The target is an oligoketide cyclase/lipid transport protein from Alphaproteobacteria, and the sequence used may represent a single domain of it. Its binding site draws on helices, strands and loops, combining many aromatic and aliphatic side chains with a number of polar and charged ones.

Target sequence: MTVHAEKRVVSHTPEQLYALVLDVQKYPQFLPWCLAARVKSQTEHELAADLIIGFNMFRETFTSYVEFDADTLEINVRYAEGPFKHLTNNWRFLPHEDGCEIDFYVDFEFNSRLLQSVIETLFTEAVRRMVRAFESRADELYSKSDKLN

The binder is a 74-residue miniprotein that meets this site with two helices joined by a loop.

Starting binder sequence: NEFEKELLKELKKFAKKELEIVDEMIELILSNEELSEDQVFISQQIALEEIIIRAHKEYKKIKKKVKKKLKKKQ

Predicted structure:
Amino acid sequence: MTVHAEKRVVSHTPEQLYALVLDVQKYPQFLPWCLAARVKSQTEHELAADLIIGFNMFRETFTSYVEFDADTLEINVRYAEGPFKHLTNNWRFLPHEDGCEIDFYVDFEFNSRLLQSVIETLFTEAVRRMVRAFESRADELYSKSDKLN
Amino acid sequence: NEFEKELLKELKKFAKKELEIVDEMIELILSNEELSEDQVFISQQIALEEIIIRAHKEYKKIKKKVKKKLKKKQ
Repeated sequence: MTVHAEKRVVSHTPEQLYALVLDVQKYPQFLPWCLAARVKSQTEHELAADLIIGFNMFRETFTSYVEFDADTLEINVRYAEGPFKHLTNNWRFLPHEDGCEIDFYVDFEFNSRLLQSVIETLFTEAVRRMVRAFESRADELYSKSDKLN
Repeated sequence: NEFEKELLKELKKFAKKELEIVDEMIELILSNEELSEDQVFISQQIALEEIIIRAHKEYKKIKKKVKKKLKKKQ
């Protein structure tokens, strides 16, 4: 079982971010690797969607099962297909004096311990690369702004 | 055993290629000037989740490849 949790404070409202994450039909508009999204069913608290993911020669469809609560601004996503024991994620959007705190959580477990070990190492390094790239980008932008002052 | 040893070798090759894809995803997200900072963060988290999904899909193919390779060695 491997858990990844990340928190980030952003300037938009919790309601705006909740809506952005929940609106899976718009994912193809801003995720370059998401080719299509189709909502198969939707109620006031649940939806199921097919996402078509394409990257280079890779193209796969997977179904997400989403539970959401507009009162608590929580989104839970489950993926039940394949060799997983489980793969779930959770989004929470909490008030913060500077806007919103986004709490992101993912939990995954494969049936194969060998696969689990290799993917845990890969995932940890991927997280490091993404964090460092975004921090370096932010530092670069703020450095240019500081020069004007 | 030999199956697990060969499987690990192939899984490590997959992981190295996957990190190259991660670098490309980072560049695609950061180079898209139309994305808000919030969309950038959300895209980042979705990209991390997709590593797990791709690993799932590729694992079956890698197992099949290793089994075929070891049958040829008899």

All structures and mutation effects are inferred from computational prediction, not measured. Each trial mutates the binder and is compared with the reference, meaning the best design up to that point.

## Trial 1: Position 52

The mutation p.Ile52Val shortens a second-helix side chain that lies among target Phe84, Leu87, Phe108, Phe110 and Phe123. The change is predicted to be harmless but brings no gain, so the starting design remains the reference. Valine keeps all these partners except Phe84, which suggests that a smaller hydrophobic group suffices.

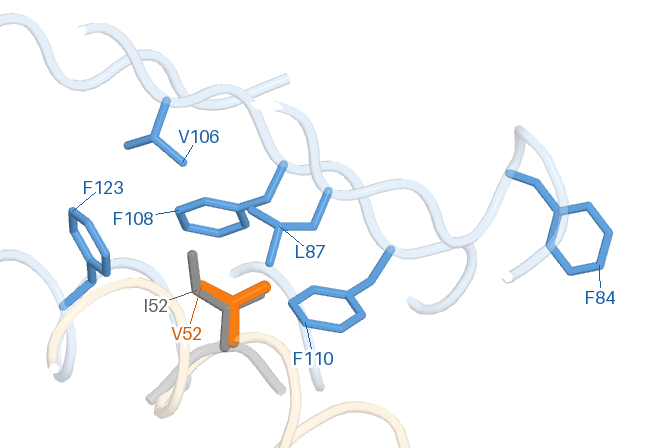
The p.Ile52Val site, with the old side chain in gray, the new one in orange, and target residues including Phe84, Phe108 and Phe123 in blue. Each close-up shows one of several predicted models, with close polar atoms joined by dashes; only those that persist from model to model count as bonds in the text.

## Trial 2: Position 21

In the first helix, p.Ile21Met replaces a residue resting against target Phe55. The variant scores level with the reference and is not retained. Methionine meets the same ring, which apparently accepts a branched or an unbranched nonpolar neighbor.

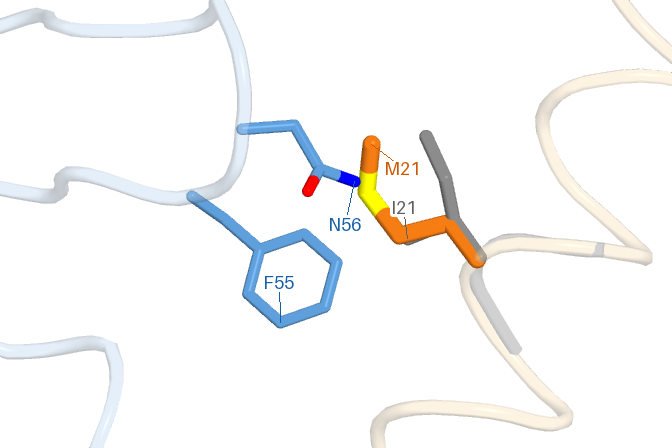
The mutation p.Ile21Met beside target Phe55 and Asn56.

## Trial 3: Positions 56 and 59

Here p.His56Phe and p.Tyr59Phe remove polar groups from the second helix. The histidine lies along the target loop from Glu81 to Phe84 and hydrogen-bonds to its backbone, while the tyrosine bonds to target Ser112 and touches Leu115.

No change in affinity is expected, and the reference stands. Both phenylalanines keep the packing without the hydrogen bonds, and binder Phe56 also reaches target Phe110. Those bonds may be dispensable, or offset by the added packing.

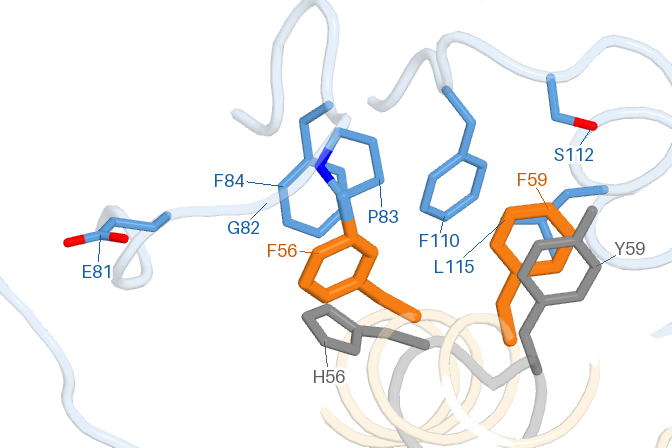
The mutations p.His56Phe and p.Tyr59Phe with target Pro83, Phe84, Phe110, Ser112 and Leu115.

## Trial 4: Positions 8, 23, 41 and 50

This trial combines p.Leu8Phe, p.Asp23Tyr, p.Phe41Lys and p.Glu50Val. In the first helix, the leucine touches target Leu114 and the aspartate forms a salt bridge with Arg129. In the second, the phenylalanine lies against target Glu6, Arg8 and Ile102, and the glutamate hydrogen-bonds to Trp33.

The set is predicted to destabilize the complex and is discarded. The salt bridge and the glutamate's hydrogen bond disappear, and the lysine keeps only target Arg8, a like charge. These losses plausibly outweigh new packing by binder Phe8 and Val50, although no single mutation can be blamed.

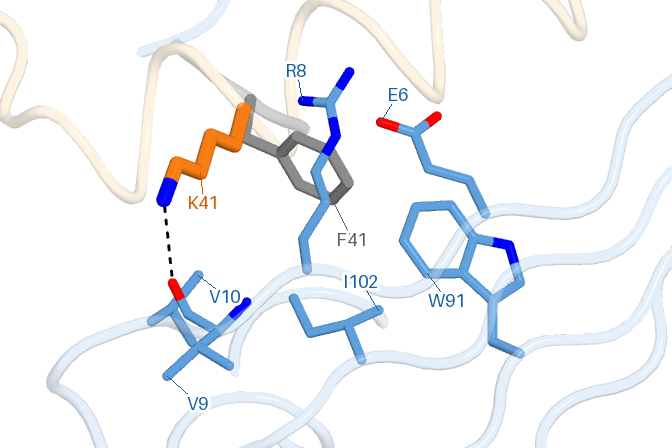
The mutation p.Phe41Lys near target Glu6, Arg8 and Ile102.

## Trial 5: Positions 30 and 49

Glutamine enters each helix through p.Leu30Gln and p.Glu49Gln. The leucine contacts target Ala133 and Arg137, and the glutamate hydrogen-bonds to target Tyr79 and Asn89.

The pair scores above the starting design and becomes the reference. Binder Gln30 adds hydrogen bonds to the backbone of target Ala133 and, through its own backbone, to Arg137. Binder Gln49 keeps the bond to target Tyr79 and gains contact with Phe104. Either the new bonds or the removal of a charge from aromatic surroundings could be responsible.

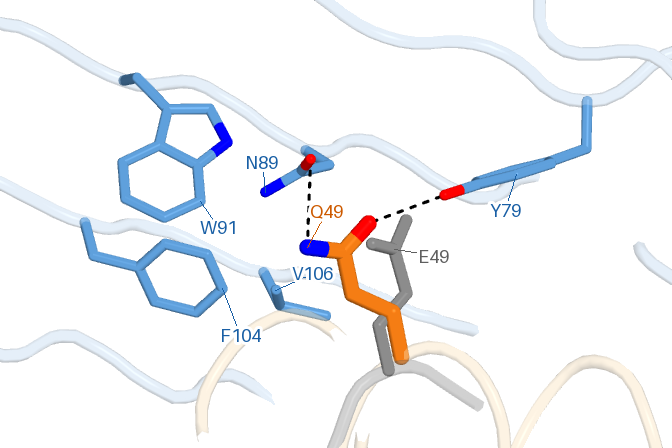
The mutation p.Glu49Gln among target Tyr79, Asn89 and Phe104.

## Trial 6: Positions 19, 32, 54 and 58

The mutations are p.Leu19Glu, p.Asn32Trp, p.Arg54Asn and p.Glu58Phe. The leucine sits against target Leu122, Glu125 and Arg129, and the loop asparagine bonds through its backbone to target Arg137. The arginine rests on target Phe58, while the glutamate lies near the like-charged target Glu60.

Together they are expected to reduce affinity greatly, and none is kept. Binder Glu19 and Asn54 only graze the target and binder Phe58 finds no lasting partner, although the tryptophan reaches target Pro32. Lost packing on both helices is a possible cause.

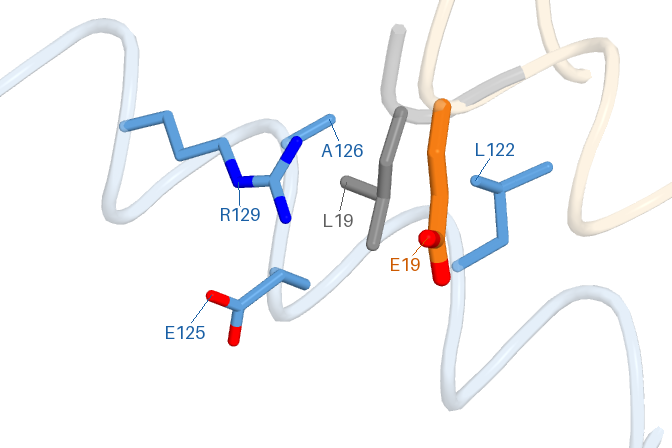
The mutation p.Leu19Glu facing target Leu122, Glu125 and Arg129.

## Trial 7: Positions 35 and 44

With p.Leu35Tyr and p.Gln44Phe, aromatic rings enter the loop and second helix. The leucine touches target Phe30, while the glutamine contacts target Met130 and Phe134 and bonds to the Met130 backbone.

The variant is equivalent by the score, leaving the reference in place. The tyrosine adds target Pro32, and the phenylalanine exchanges Phe134 for Ala133 and forfeits the hydrogen bond. Gains and losses may cancel.

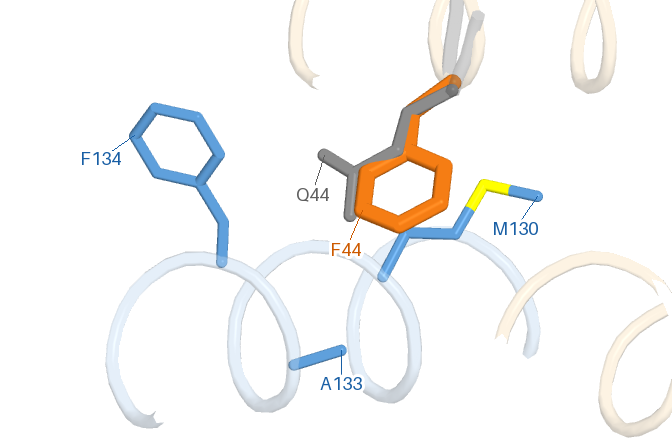
The mutation p.Gln44Phe with target Met130, Ala133 and Phe134.

## Trial 8: Position 52

The mutation p.Ile52Leu moves the branch point of the side chain nestled among target Phe84, Leu87, Phe108, Phe110 and Phe123. Predicted stability is about the same, and isoleucine stays. Leucine retains only target Phe108 and Phe123, so, as with valine, touching the whole cluster seems unnecessary.

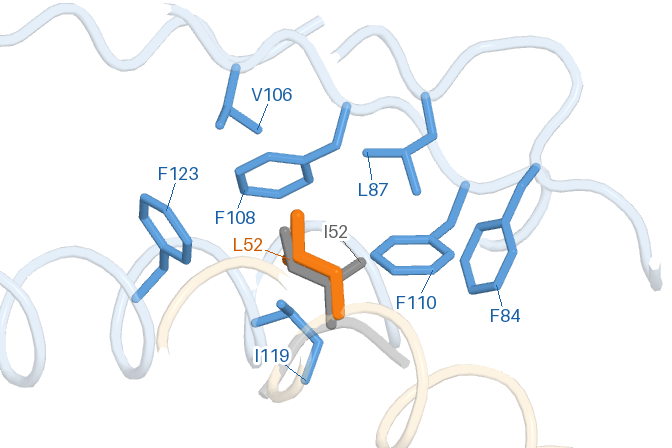
The mutation p.Ile52Leu amid target Phe84, Leu87, Phe108, Phe110 and Phe123.

## Trial 9: Position 39

Early in the second helix, p.Gln39Asn shortens an amide side chain that leans on target Phe30. It scores neither above nor below the reference and is set aside. Asparagine still reaches the ring, which probably explains the tolerance.

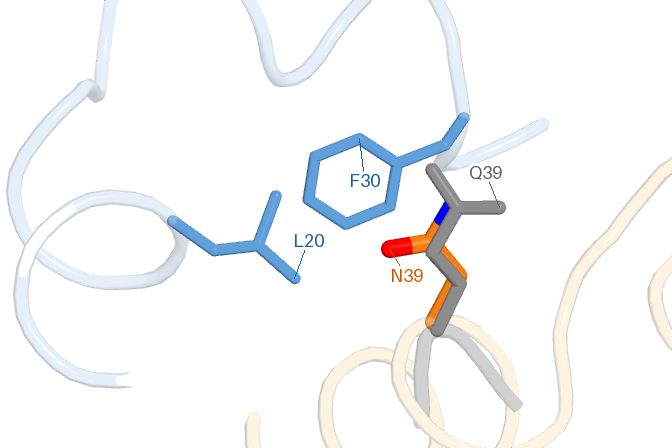
The mutation p.Gln39Asn near target Leu20 and Phe30.

## Trial 10: Positions 44 and 48

This trial pairs p.Gln44Glu, at the residue bonded to the target Met130 backbone, with p.Leu48Met, at one surrounded by target Phe123, Ala126, Val127 and Met130. The pair is predicted to be neither helpful nor harmful and is not carried forward. Glutamate loses the hydrogen bond but keeps the packing, and methionine gives up only target Ala126. Largely preserved nonpolar contact may account for the result.

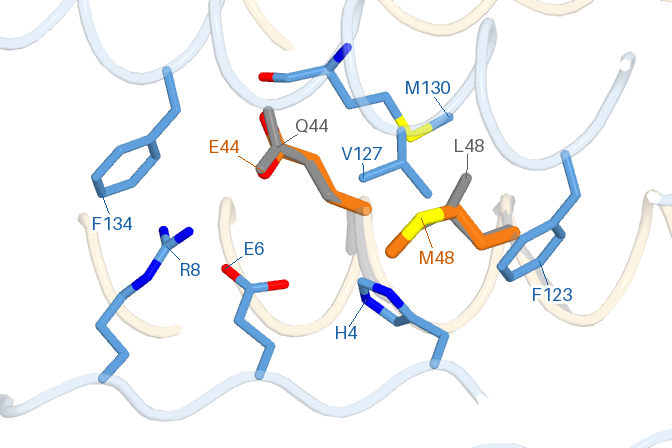
The mutations p.Leu48Met and p.Gln44Glu with target Phe123, Val127, Met130 and Phe134.

## Trial 11: Positions 43 and 54

The second helix receives p.Ser43Phe and p.Arg54Glu. The serine only brushes target Phe30, Leu31 and Trp33, whereas the arginine lies on target Phe58.

This design is inferior by the score and is dropped. The phenylalanine settles against target Phe30 and Leu31, but binder Ile42 and Ile46 lose contacts nearby, and the glutamate has no consistent partner. Crowding by the ring, loss of the arginine, or both may be at fault.

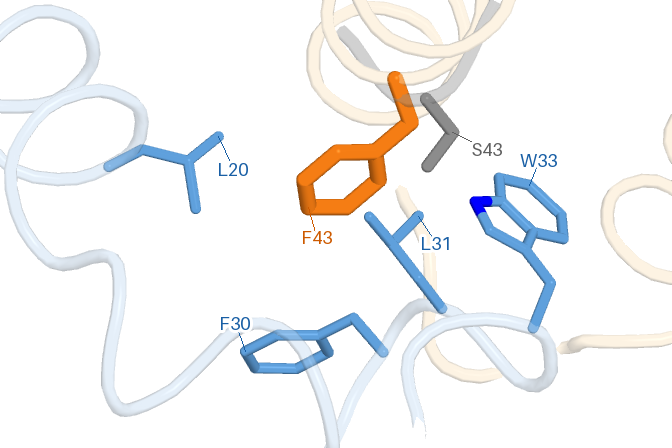
The mutation p.Ser43Phe beside target Phe30, Leu31 and Trp33.

## Trial 12: Position 44

On its own, p.Gln44Ile replaces the amide that contacts target Met130 and Phe134 and bonds to the Met130 backbone. The mutation is expected to enhance affinity and is adopted into the reference.

Isoleucine keeps both partners without the hydrogen bond, and the binder's first helix gains contacts with target Arg129, Met130 and Ala133. A compact, branched hydrophobe appears to suit this nonpolar patch. Shape probably matters too, since the variant with phenylalanine here showed no gain.

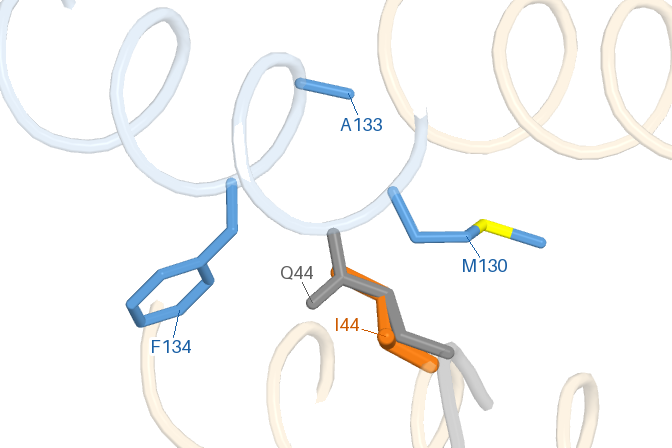
The mutation p.Gln44Ile with target Met130, Ala133 and Phe134.

## Trial 13: Position 44

Next, p.Ile44Met puts a longer, flexible chain in place of the isoleucine against target Met130 and Phe134. The variant scores far below the reference, so isoleucine is kept.

Methionine touches both residues and adds target Ala133, so its own contacts do not explain the decline. Binder Val22, Met25 and Leu28 lose contacts, hinting at a disturbed seating of the first helix in this particular sequence.

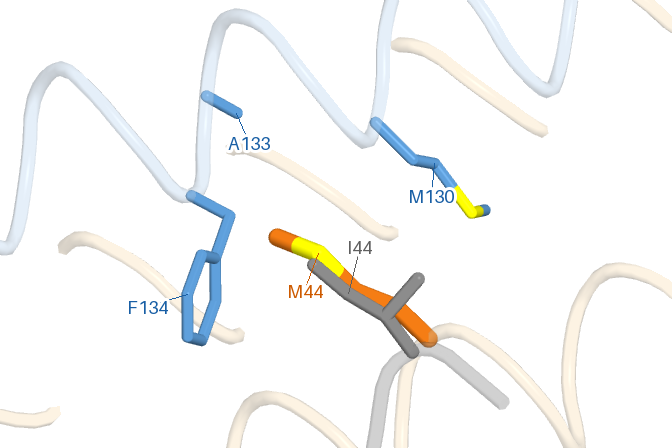
The mutation p.Ile44Met alongside target Met130, Ala133 and Phe134.

## Trial 14: Positions 4, 28, 38 and 56

This set comprises p.Glu4Asp, p.Leu28Met, p.Asp38Ala and p.His56Ala. In the first helix, the glutamate skims target Ser112 and Leu114, and the leucine contacts Pro32, Trp33 and Phe55. In the second, the aspartate pairs with target Arg8 and touches Val10, while the histidine now meets target Tyr79, Ala80 and Phe84 and bonds to the adjacent backbone.

The combination is predicted to stabilize the complex and becomes the reference. Binder Ala38 keeps target Val10, and binder Ala56 fits against target Pro83 and Phe84. The methionine gives up target Phe55, the new aspartate stays peripheral, and binder Glu24 gains a bond to the target Asn56 backbone. Smaller side chains may let the helices settle better, but no mutation is isolated.

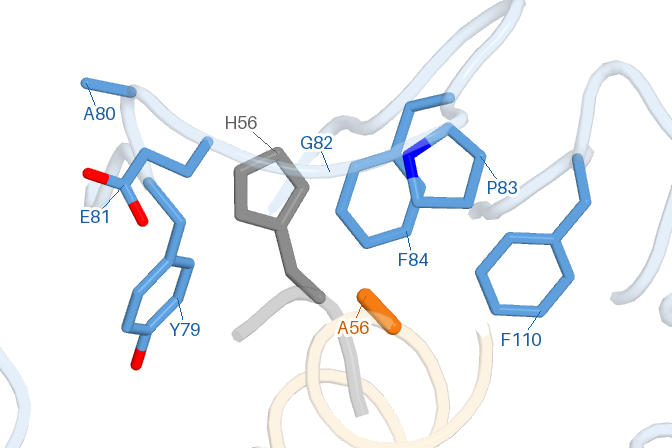
The mutation p.His56Ala beside target Tyr79, Ala80, Pro83 and Phe84.

## Trial 15: Positions 7 and 19

The mutations p.Leu7Val and p.Leu19Asp alter first-helix leucines, one touching target Leu114 and the other target Leu122, Glu125 and Arg129. Expected affinity is essentially unchanged, and both leucines stay.

Valine preserves its contact, while aspartate trades packing for a possibly compensating salt bridge with target Arg129. Negative charge at binder position 19 is therefore unlikely by itself to explain trial 6.

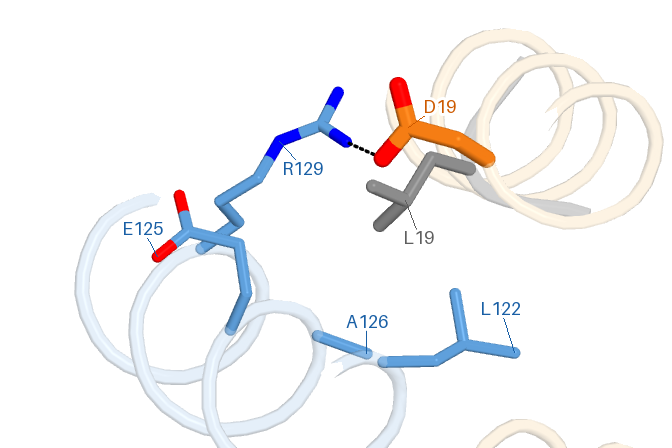
The mutation p.Leu19Asp facing target Leu122, Glu125 and Arg129.

## Trial 16: Positions 30, 33, 44 and 45

Here p.Gln30Asn, p.Glu33Lys, p.Ile44Met and p.Gln45Asn are made together. Binder Gln30 bonds to the target Ala133 backbone, and the loop glutamate grazes target Arg137. The isoleucine lies against target Met130 and Phe134, and binder Gln45 bonds to target His4 and Glu6.

The set is predicted to be harmless, without displacing the reference. Both asparagines give up hydrogen bonding, though the bond to target His4 survives. The lysine forms a salt bridge with target Glu140, and methionine again adds Ala133. Its large penalty in trial 13 thus seems to depend on context, perhaps being offset here by the salt bridge.

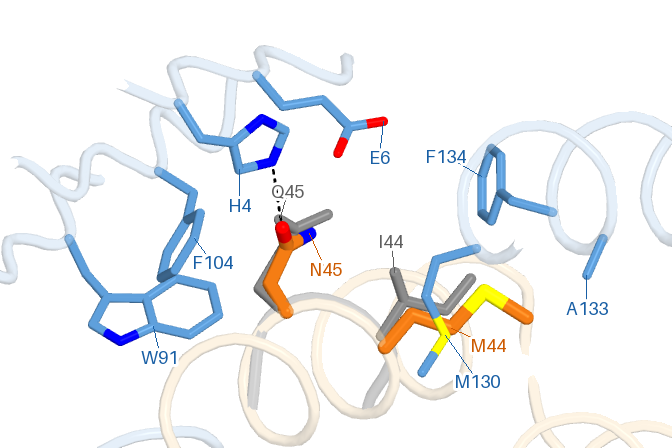
The mutations p.Gln45Asn and p.Ile44Met with target His4, Glu6, Met130 and Phe134.

## Trial 17: Positions 14, 25, 46 and 47

Nonpolar residues change size in p.Phe14Val, p.Met25Ile, p.Ile46Met and p.Ala47Met. On the target, the phenylalanine touches Ile119, the methionine spans Trp33, Phe55 and Met130, the isoleucine meets Tyr27 and Leu31, and the alanine abuts Trp33.

The result is markedly inferior by the score and is rejected. Valine loses steady contact, and binder Ile25 no longer reaches target Met130. Both new methionines gain partners and lie against target Trp33. Crowding there, or the thinner first-helix packing, may outweigh the extra contacts.

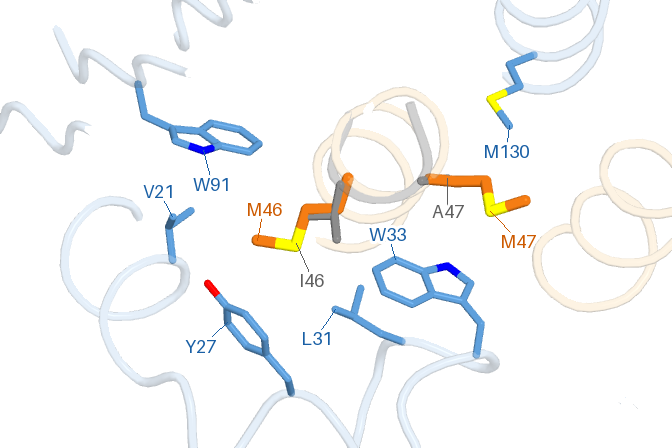
The mutations p.Ile46Met and p.Ala47Met among target Tyr27, Leu31, Trp33, Trp91 and Met130.

## Trial 18: Positions 11, 37, 41 and 46

This trial joins p.Leu11Phe, p.Glu37Pro, p.Phe41Ile and p.Ile46Val. On the target, the leucine contacts Leu114, Leu115 and Val118, and the glutamate pairs with Arg8. The phenylalanine covers target Glu6, Lys7, Arg8, Ile102 and Phe134, and the isoleucine meets Tyr27 and Leu31.

These mutations are predicted to be very harmful, and the reference holds. Proline abolishes the salt bridge, and binder Ile41 retains only target Ile102 and Phe134. The new phenylalanine shifts toward target Ile119, while valine keeps its partners. Lost contact with the target strand carrying Arg8 is a plausible, though unisolated, cause.

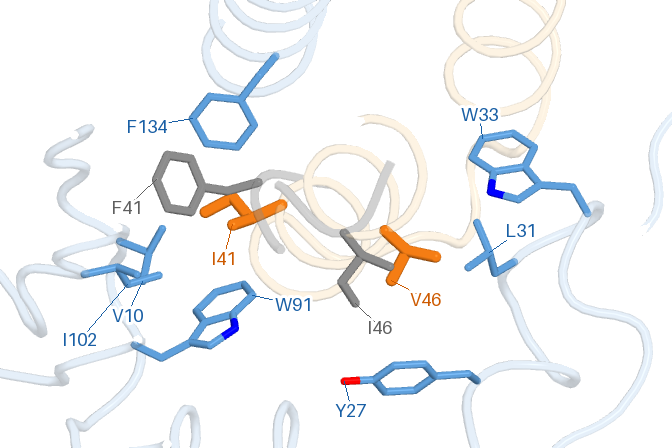
The mutations p.Phe41Ile and p.Ile46Val with target Tyr27, Leu31, Ile102 and Phe134.

## The resulting design and the target's preferences

The best design is that of trial 14, which scores far above the start and has a confidently predicted interface. It carries p.Glu4Asp, p.Leu28Met, p.Leu30Gln, p.Asp38Ala, p.Gln44Ile, p.Glu49Gln and p.His56Ala.

Final binder sequence: NEFDKELLKELKKFAKKELEIVDEMIEMIQSNEELSEAQVFISIQIALQEIIIRAAKEYKKIKKKVKKKLKKKQ

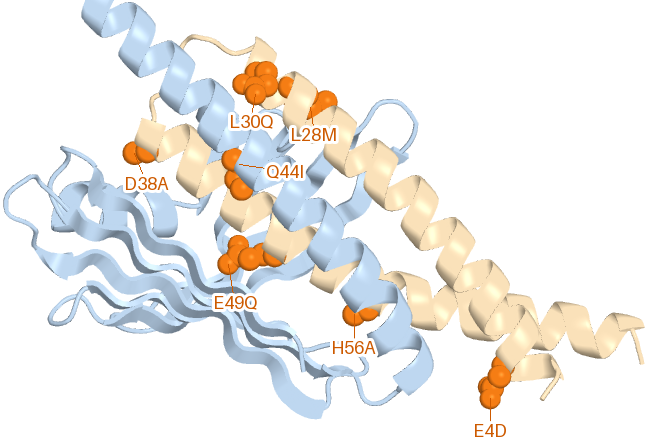
The whole final complex, with the target in pale blue, the binder in pale orange and side chains that differ from the start as orange spheres.

The predictions favor a largely hydrophobic interface with well-fitted side chains. Binder Leu11, Phe14 and Met25 provide packing from the first helix, and Phe41, Ile44, Ile46, Leu48 and Ile52 from the second. The clearest preference is for isoleucine at position 44, against target Met130 and Phe134. Support for neutral amides at binder positions 30 and 49, and for alanine at 38 and 56, comes only from combined mutations. Positions 21, 39 and 52 accept conservative replacements without predicted gain.

The predictions disfavor methionine at binder position 44 when it is introduced alone. They also disfavor combinations that replace binder Phe41, Ile46 or Arg54, enlarge Ser43 or Ala47, or remove the polar links from binder Asp23 and Glu50 to target Arg129 and Trp33, although individual blame remains uncertain. Overall, the modelled site appears to reward shape and placement more than added bulk or additional hydrogen bonds.